# Editing a nanobody against an NTF2 family protein

The surface covered by this nanobody (VHH) was a largely helical patch on a nuclear transport factor 2 (NTF2) family protein from Actinomycetes, where small and hydrophobic side chains lay among polar and acidic ones. All structures and effects on binding described here were computed rather than measured.

Target sequence: MSNDNIILRGAASDALSGWTDLWNGELAKAEAICTPDVRIHFGGRTIGEAGDQVSTPSDLAGLIATFRATRPGLLYRVVEAYATADWGYSVWDATMGELHVGGIDTFHFTDGRIAHVYSVTAERPMSTSRRPPGGPG

Starting nanobody: EVQLVESGGGLVQAGGSLRLSCVASGIDLYLHWMAWYRQPPGNERDWVATIFKTSLFYADSVKGRFTVSRDNAKNTLYLQMNSLEPEDTATYYCWDFKTDIWGQGTLVTVSS

This is the structural model for those sequences.
Amino acid sequence: MSNDNIILRGAASDALSGWTDLWNGELAKAEAICTPDVRIHFGGRTIGEAGDQVSTPSDLAGLIATFRATRPGLLYRVVEAYATADWGYSVWDATMGELHVGGIDTFHFTDGRIAHVYSVTAERPMSTSRRPPGGPG
Amino acid sequence: EVQLVESGGGLVQAGGSLRLSCVASGIDLYLHWMAWYRQPPGNERDWVATIFKTSLFYADSVKGRFTVSRDNAKNTLYLQMNSLEPEDTATYYCWDFKTDIWGQGTLVTVSS
Repeated sequence: MSNDNIILRGAASDALSGWTDLWNGELAKAEAICTPDVRIHFGGRTIGEAGDQVSTPSDLAGLIATFRATRPGLLYRVVEAYATADWGYSVWDATMGELHVGGIDTFHFTDGRIAHVYSVTAERPMSTSRRPPGGPG
Repeated sequence: EVQLVESGGGLVQAGGSLRLSCVASGIDLYLHWMAWYRQPPGNERDWVATIFKTSLFYADSVKGRFTVSRDNAKNTLYLQMNSLEPEDTATYYCWDFKTDIWGQGTLVTVSS
């Protein structure tokens, strides 16, 4: 019957979908899905310090726009996601040309909006156990 | 009213250096994602560098050669360009993400 990663409907589920849309370039989603005082906790060195300085959805949109500016063709896809009213997670893959990596985000929601995100990027995709196509990392 | 005014462009020989300025009014540069873009003749605008608070970001093509900085007291954004090459020839623009305002641009020509 259903074979997908979508488990919940409602505001939190909409926020998770919006999060993927946001990272794929729909920058207006930041205001729509995040609390006014959203906090970002990125584990990667590349954008971790910049994430620490995000304090509004507009700051987050700027970070994402900047991140995407160096990465033409960057595309995020959800492998698995789940949300309750209070928390959720998303397992994702990202591609750009031959680059193929994955990661995990966890979310705390306040009134169906994203208030905190913890995120780590892995060096390999999360979608498959077979050797995916990809160039040098 | 937000205004961004670039200056400092000119003709320079390959291997040379140049510093561009972007004077801003109507915004506090520290609180905005500010970027430099460049438009080579006959081409689209390309992202060059971005600054937000203490975070700095660079296109791969300019890493190690260009440095973006900000003087908060003068509300001025700088782009220091070293080891210039003919492919750096372009009109350089500063841009404010939040307001989507661009400066008028300043032309940099790098001769071989």

Residues are numbered sequentially along each chain, with no antibody numbering scheme.

In the starting model, the nanobody's CDR2 loop met the target around Ala50, Gln53, Asp59 and Thr66. Trp33 of CDR1 lay against target Gly62, Leu63 and Thr66, while Phe97 of CDR3 covered Leu27, Ala61, Gly62 and Ala65. Framework residue Trp47 reached target Ala69 and Thr70.

Each round edited the parent sequence, meaning the best design up to that point, and was compared with it.

## Round 1: T54P and F97Y

Together, T54P in CDR2 and F97Y in CDR3 made a far poorer predicted binder. In the parent, Thr54 hydrogen-bonded to target Gln53 through both backbone and side chain, and Phe97 rested on a nonpolar patch. The variant could not be placed reliably on the target. Proline lacks threonine's hydroxyl and backbone NH, while tyrosine brings a hydroxyl that may be costly to bury, so either edit could have been responsible. Neither was kept.

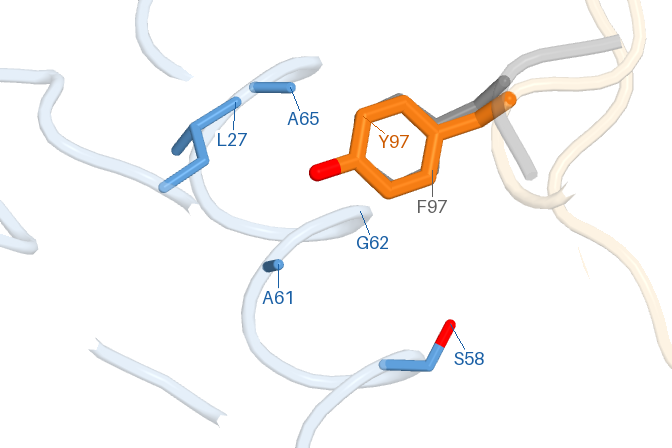
F97Y beside target Leu27, Ser58, Ala61, Gly62 and Ala65, with the old side chain gray, the new one orange and target residues blue. In every panel, a dashed line is a polar contact in that particular model; a bond that most other predictions lack is treated as absent in the text.

## Round 2: F97Q

With F97Q alone, predicted affinity fell. The phenyl ring had spanned target Leu27, Ala61, Gly62 and Ala65, but glutamine retained only Gly62. Small residues leave a helix face open to a broad, flat ring, and a flexible polar side chain probably covered it less well. Phe97 stayed.

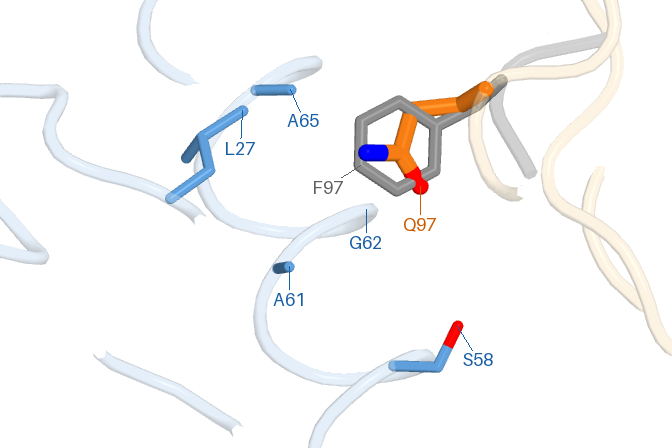
F97Q with target Leu27, Ser58, Ala61, Gly62 and Ala65.

## Round 3: K53L

K53L in CDR2 had a strongly negative predicted effect. The nanobody's Lys53 had leaned against the target's Gln53 and hydrogen-bonded to its backbone; with leucine, no trustworthy complex emerged. Leucine offers hydrocarbon for packing but no side-chain donor, which suggested that the hydrogen bond mattered. The edit was dropped.

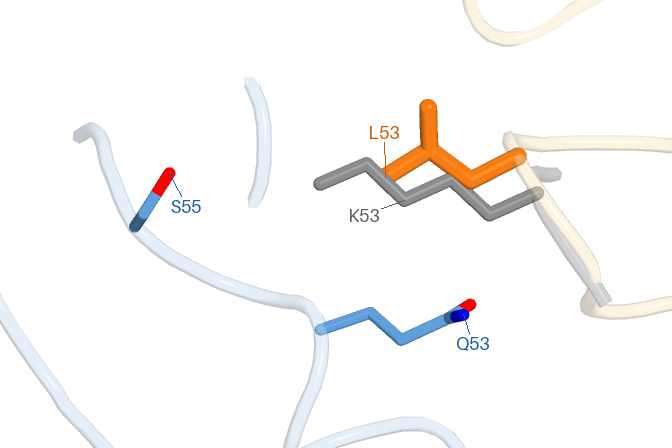
K53L near target Gln53 and Ser55.

## Round 4: T50I and S55R

Predicted binding was much weaker after the CDR2 edits T50I and S55R. Thr50 had sat against target Thr66, while the nanobody's Ser55 had touched Ala50 and hydrogen-bonded to Gln53. Both replacements were larger and may have crowded the interface, but the variant's placement was too uncertain to tell. The parent sequence was unchanged.

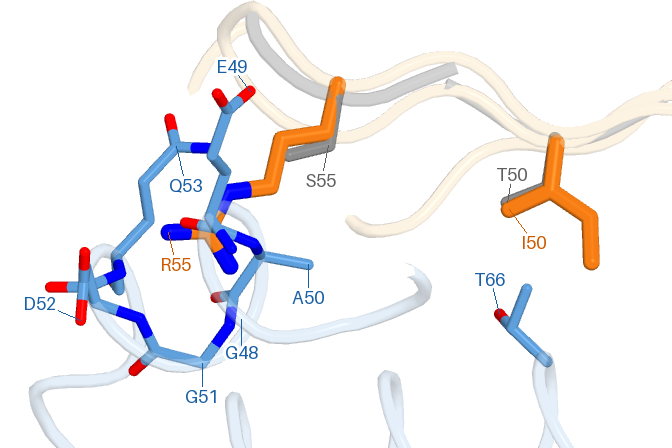
S55R and T50I, laid onto the earlier design's pose, near target Glu49, Ala50, Gln53 and Thr66.

## Round 5: K53Y

Predicted affinity dropped steeply with K53Y. No dependable binding arrangement replaced the one in which lysine had engaged target Gln53. Tyrosine can donate a hydrogen bond, but from a rigid, uncharged ring, so a donor alone was apparently insufficient. Lysine's flexibility or charge may also have counted, and it was retained.

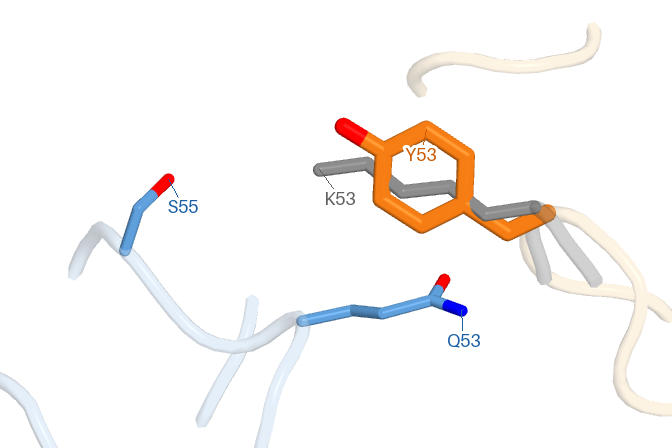
K53Y alongside target Gln53 and Ser55.

## Round 6: F52Y and S55D

The CDR2 pair F52Y and S55D gave a much poorer predicted binder. Phe52 had been in contact with target Gln53 and Asp59, and the nanobody's Ser55 with Ala50 and Gln53, but the variant's position could not be established. Aspartate would bring negative charge near target Glu49, and tyrosine's hydroxyl would need extra room. Either was a plausible cause, and both were discarded.

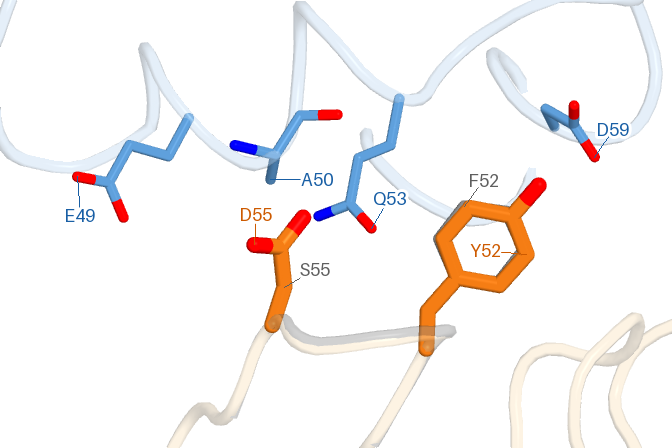
F52Y and S55D, superimposed on the earlier design's pose, with target Glu49, Ala50, Gln53 and Asp59.

## Round 7: W33Y and S55M

For W33Y in CDR1 combined with S55M in CDR2, the predicted effect was strongly negative. Besides covering target Gly62, Leu63 and Thr66, Trp33 had hydrogen-bonded to the backbone of Asp59, presumably through its indole NH. Tyrosine has a smaller ring and a differently placed donor, and methionine cannot reproduce serine's bond to target Gln53. No reliable complex was obtained, the two effects could not be separated, and the parent stood.

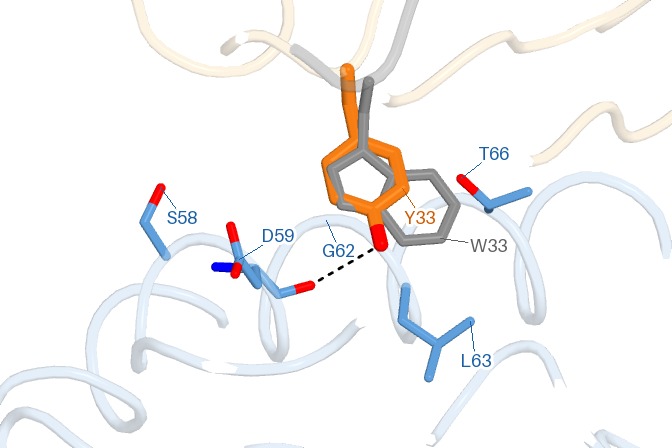
W33Y with target Ser58, Asp59, Gly62, Leu63 and Thr66.

## Round 8: T50S and S55V

T50S and S55V, both in CDR2, produced a better predicted binder. Ser50 only grazed target Thr66, against which threonine had packed. Val55 gave up serine's hydrogen bond to target Gln53, but kept the Ala50 contact and added Glu49. Elsewhere, Trp33 gained packing against target Asp59, and Thr54 lost its backbone hydrogen bond to Gln53.

Compact, nonpolar valine may have suited the alanine methyl group and the hydrocarbon portion of the glutamate, while the smaller Ser50 may have let neighbors settle. Neither edit could be credited alone, but the pair showed that a design could lose hydrogen bonds and still improve. It became the parent sequence.

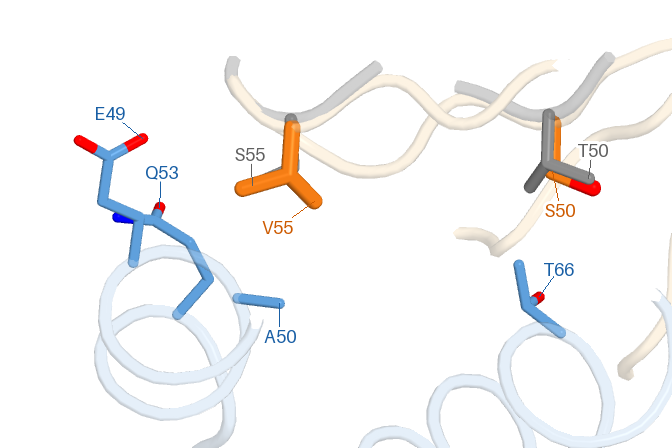
S55V and T50S with target Glu49, Ala50, Gln53 and Thr66.

## Round 9: L56A

Predicted affinity rose with L56A in CDR2. Neither leucine nor alanine touched the target consistently, so contacts did not explain the gain. The position lay between two interface residues, Val55 and Phe57, and a smaller side chain may have helped the loop present them. Ala56 was carried forward.

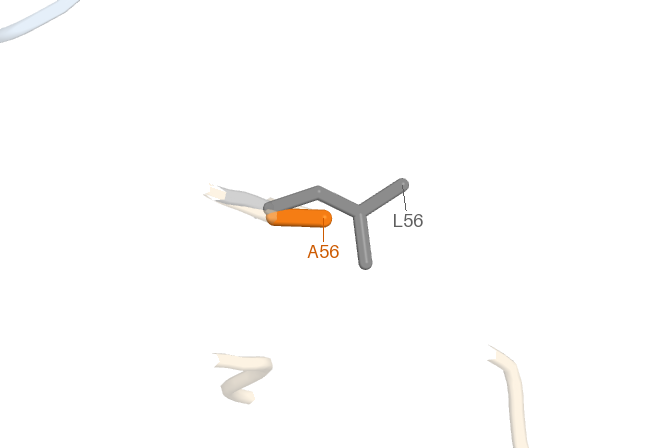
L56A, with no target residue close enough to draw.

## Round 10: L29I

L29I in CDR1 left predicted binding essentially unchanged. The position had no lasting target contact before or after, and the two side chains have the same size and similar hydrophobicity, which fitted a neutral result. The parent kept Leu29.

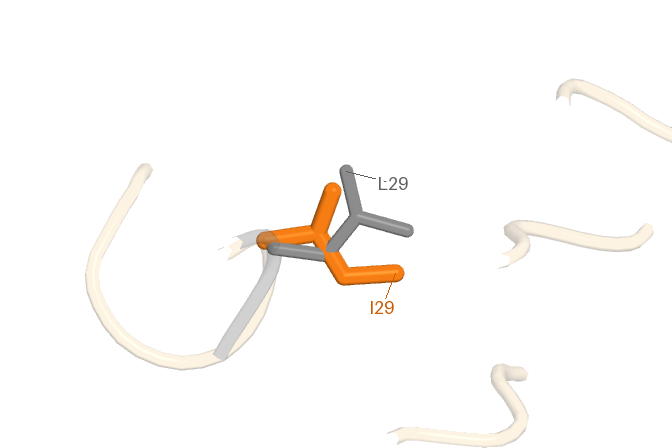
L29I, too far from the target for any of its residues to appear.

## Round 11: K53A

Predicted binding became far weaker with K53A. Alanine removed both the amino group and most of the chain that had lain along target Gln53, and the model no longer placed the nanobody with confidence. Because a small residue failed as leucine and tyrosine had, crowding was an unlikely common cause. Lysine itself seemed to be needed, and it remained.

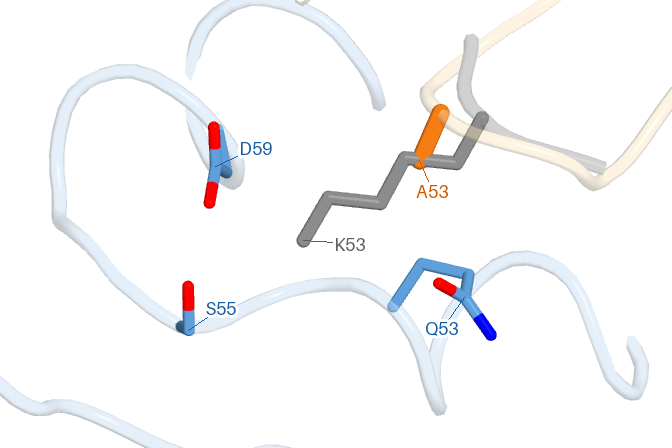
K53A near target Gln53, Ser55 and Asp59.

## Round 12: W33F and S50T

Combining W33F with the reversion S50T lowered predicted affinity. Phe33 still lay against target Asp59, Gly62 and Leu63, but lost the backbone hydrogen bond and the Thr66 contact. Thr50 packed against Thr66 again, and Phe57 gained target Leu63. Those additions apparently did not compensate for the missing indole, although undoing the serine could also have contributed. The pair was set aside.

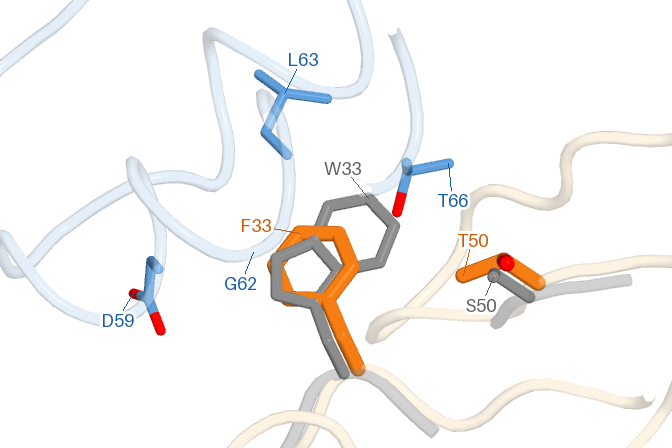
W33F and S50T with target Asp59, Gly62, Leu63 and Thr66.

## Round 13: T54Y and K98R

A far poorer predicted binder resulted from T54Y in CDR2 and K98R in CDR3. Threonine's hydrogen bond to target Gln53 gave way to a glancing contact from tyrosine, while arginine, like lysine before it, only brushed target Ser58. The visible change was at position 54, where a short hydroxyl-bearing side chain probably fitted better, but the edits were not tested separately. Neither entered the parent sequence.

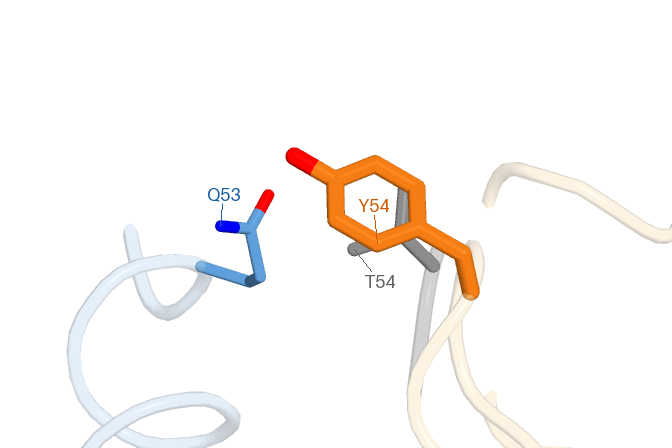
T54Y next to target Gln53.

## Round 14: L31N

The predicted effect of L31N in CDR1 was neutral. Both leucine and asparagine made only marginal contact with target Asp59. This position at the rim seemed indifferent to the switch from nonpolar to polar, and Leu31 was left in place.

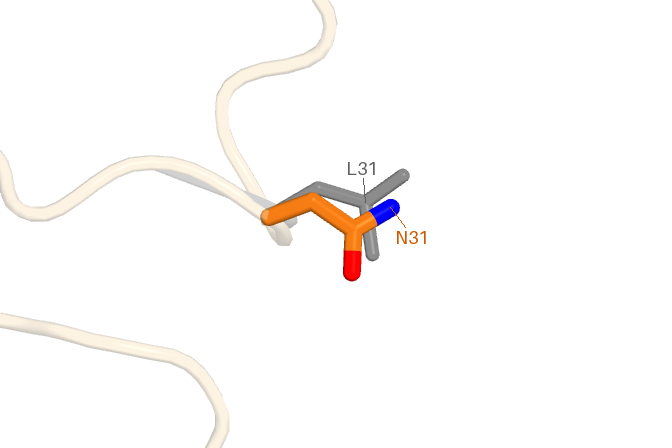
L31N, with no target residue within drawing range.

## Round 15: W33H

On its own, W33H sharply reduced predicted affinity. Tryptophan had contacted target Asp59, Gly62, Leu63 and Thr66, whereas the histidine variant had no well-defined placement. Histidine retains a ring NH but offers much less nonpolar surface. Read alongside the tyrosine and phenylalanine variants, this suggested that the site favored the indole's combination of breadth and a well-placed donor. Trp33 was kept.

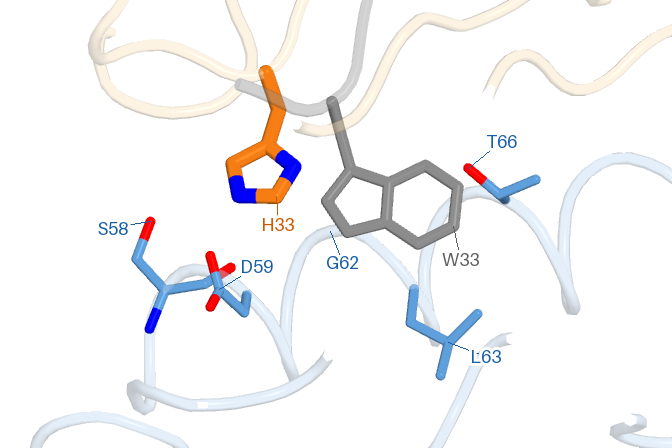
W33H among target Ser58, Asp59, Gly62, Leu63 and Thr66.

## Round 16: M34I and T99N

Predicted binding was stronger with M34I in CDR1 and T99N in CDR3. Neither position had a persistent target contact in either design, leaving the gain unexplained by the interface. Residue 34 usually points into a nanobody's core, so isoleucine might have steadied neighboring Trp33, or asparagine might have altered the loop carrying Phe97. Both edits passed into the parent sequence.

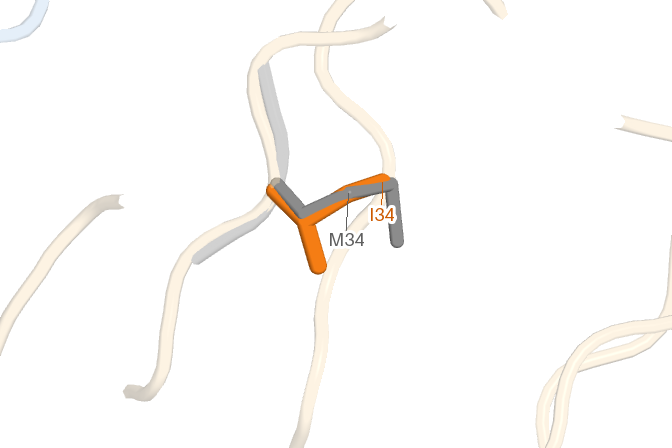
M34I, with no target residue near enough to be shown.

## Round 17: F52T and K53L

With F52T and K53L in CDR2, predicted affinity fell a long way. The pair removed the ring that had rested on target Gln53 and Asp59, along with the lysine bonded to the Gln53 backbone, and yielded no credible complex. K53L had already been very damaging alone in an earlier parent, so this round revealed little about Thr52. The parent sequence was retained.

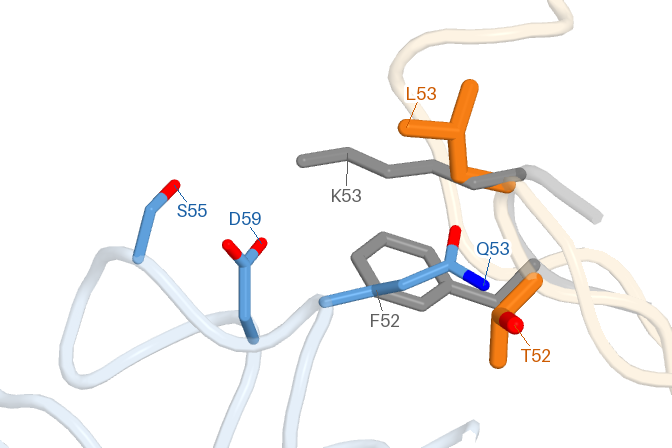
K53L and F52T, laid onto the earlier design's pose, near target Gln53, Ser55 and Asp59.

## The best design

The best design came from round 16 and carried M34I, T50S, S55V, L56A and T99N. It was a far better predicted binder than the starting nanobody, with a confidently modelled interface in which Thr54 again had its backbone hydrogen bond to target Gln53.

Final nanobody: EVQLVESGGGLVQAGGSLRLSCVASGIDLYLHWIAWYRQPPGNERDWVASIFKTVAFYADSVKGRFTVSRDNAKNTLYLQMNSLEPEDTATYYCWDFKNDIWGQGTLVTVSS

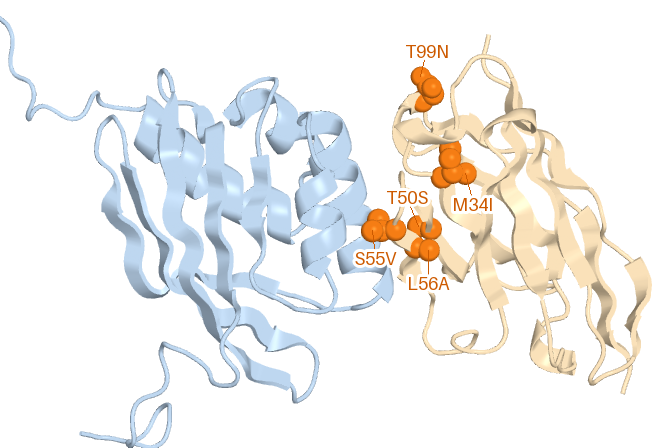
The whole final complex, with the target pale blue, the nanobody pale orange and side chains that differ from the start as orange spheres.

## What this target wanted from a binder

The predictions favored broad aromatic side chains on the target's helical face: nanobody Trp33 over Gly62, Leu63 and Thr66, with a hydrogen bond to the Asp59 backbone, and Phe97 over Leu27, Ala61, Gly62 and Ala65. Around target Gln53, they favored long, flexible Lys53 and short, hydroxyl-bearing Thr54 as hydrogen-bonding partners, with Phe52 alongside. Evidence for positions 52 and 54 came only from paired edits. Nanobody Trp47 and Phe57 also carried contacts but were never varied.

Compact side chains were favored in the rest of CDR2: Val55 against target Glu49 and Ala50, together with Ser50, and Ala56 away from the target. The Ile34 and Asn99 pair also helped without direct contact.

The clearest things to avoid, according to the predictions, were replacing Lys53, shrinking Trp33 and exchanging the ring of Phe97 for a flexible polar side chain. Long or charged residues at nanobody position 55 also warranted caution, although each was tried only alongside another edit.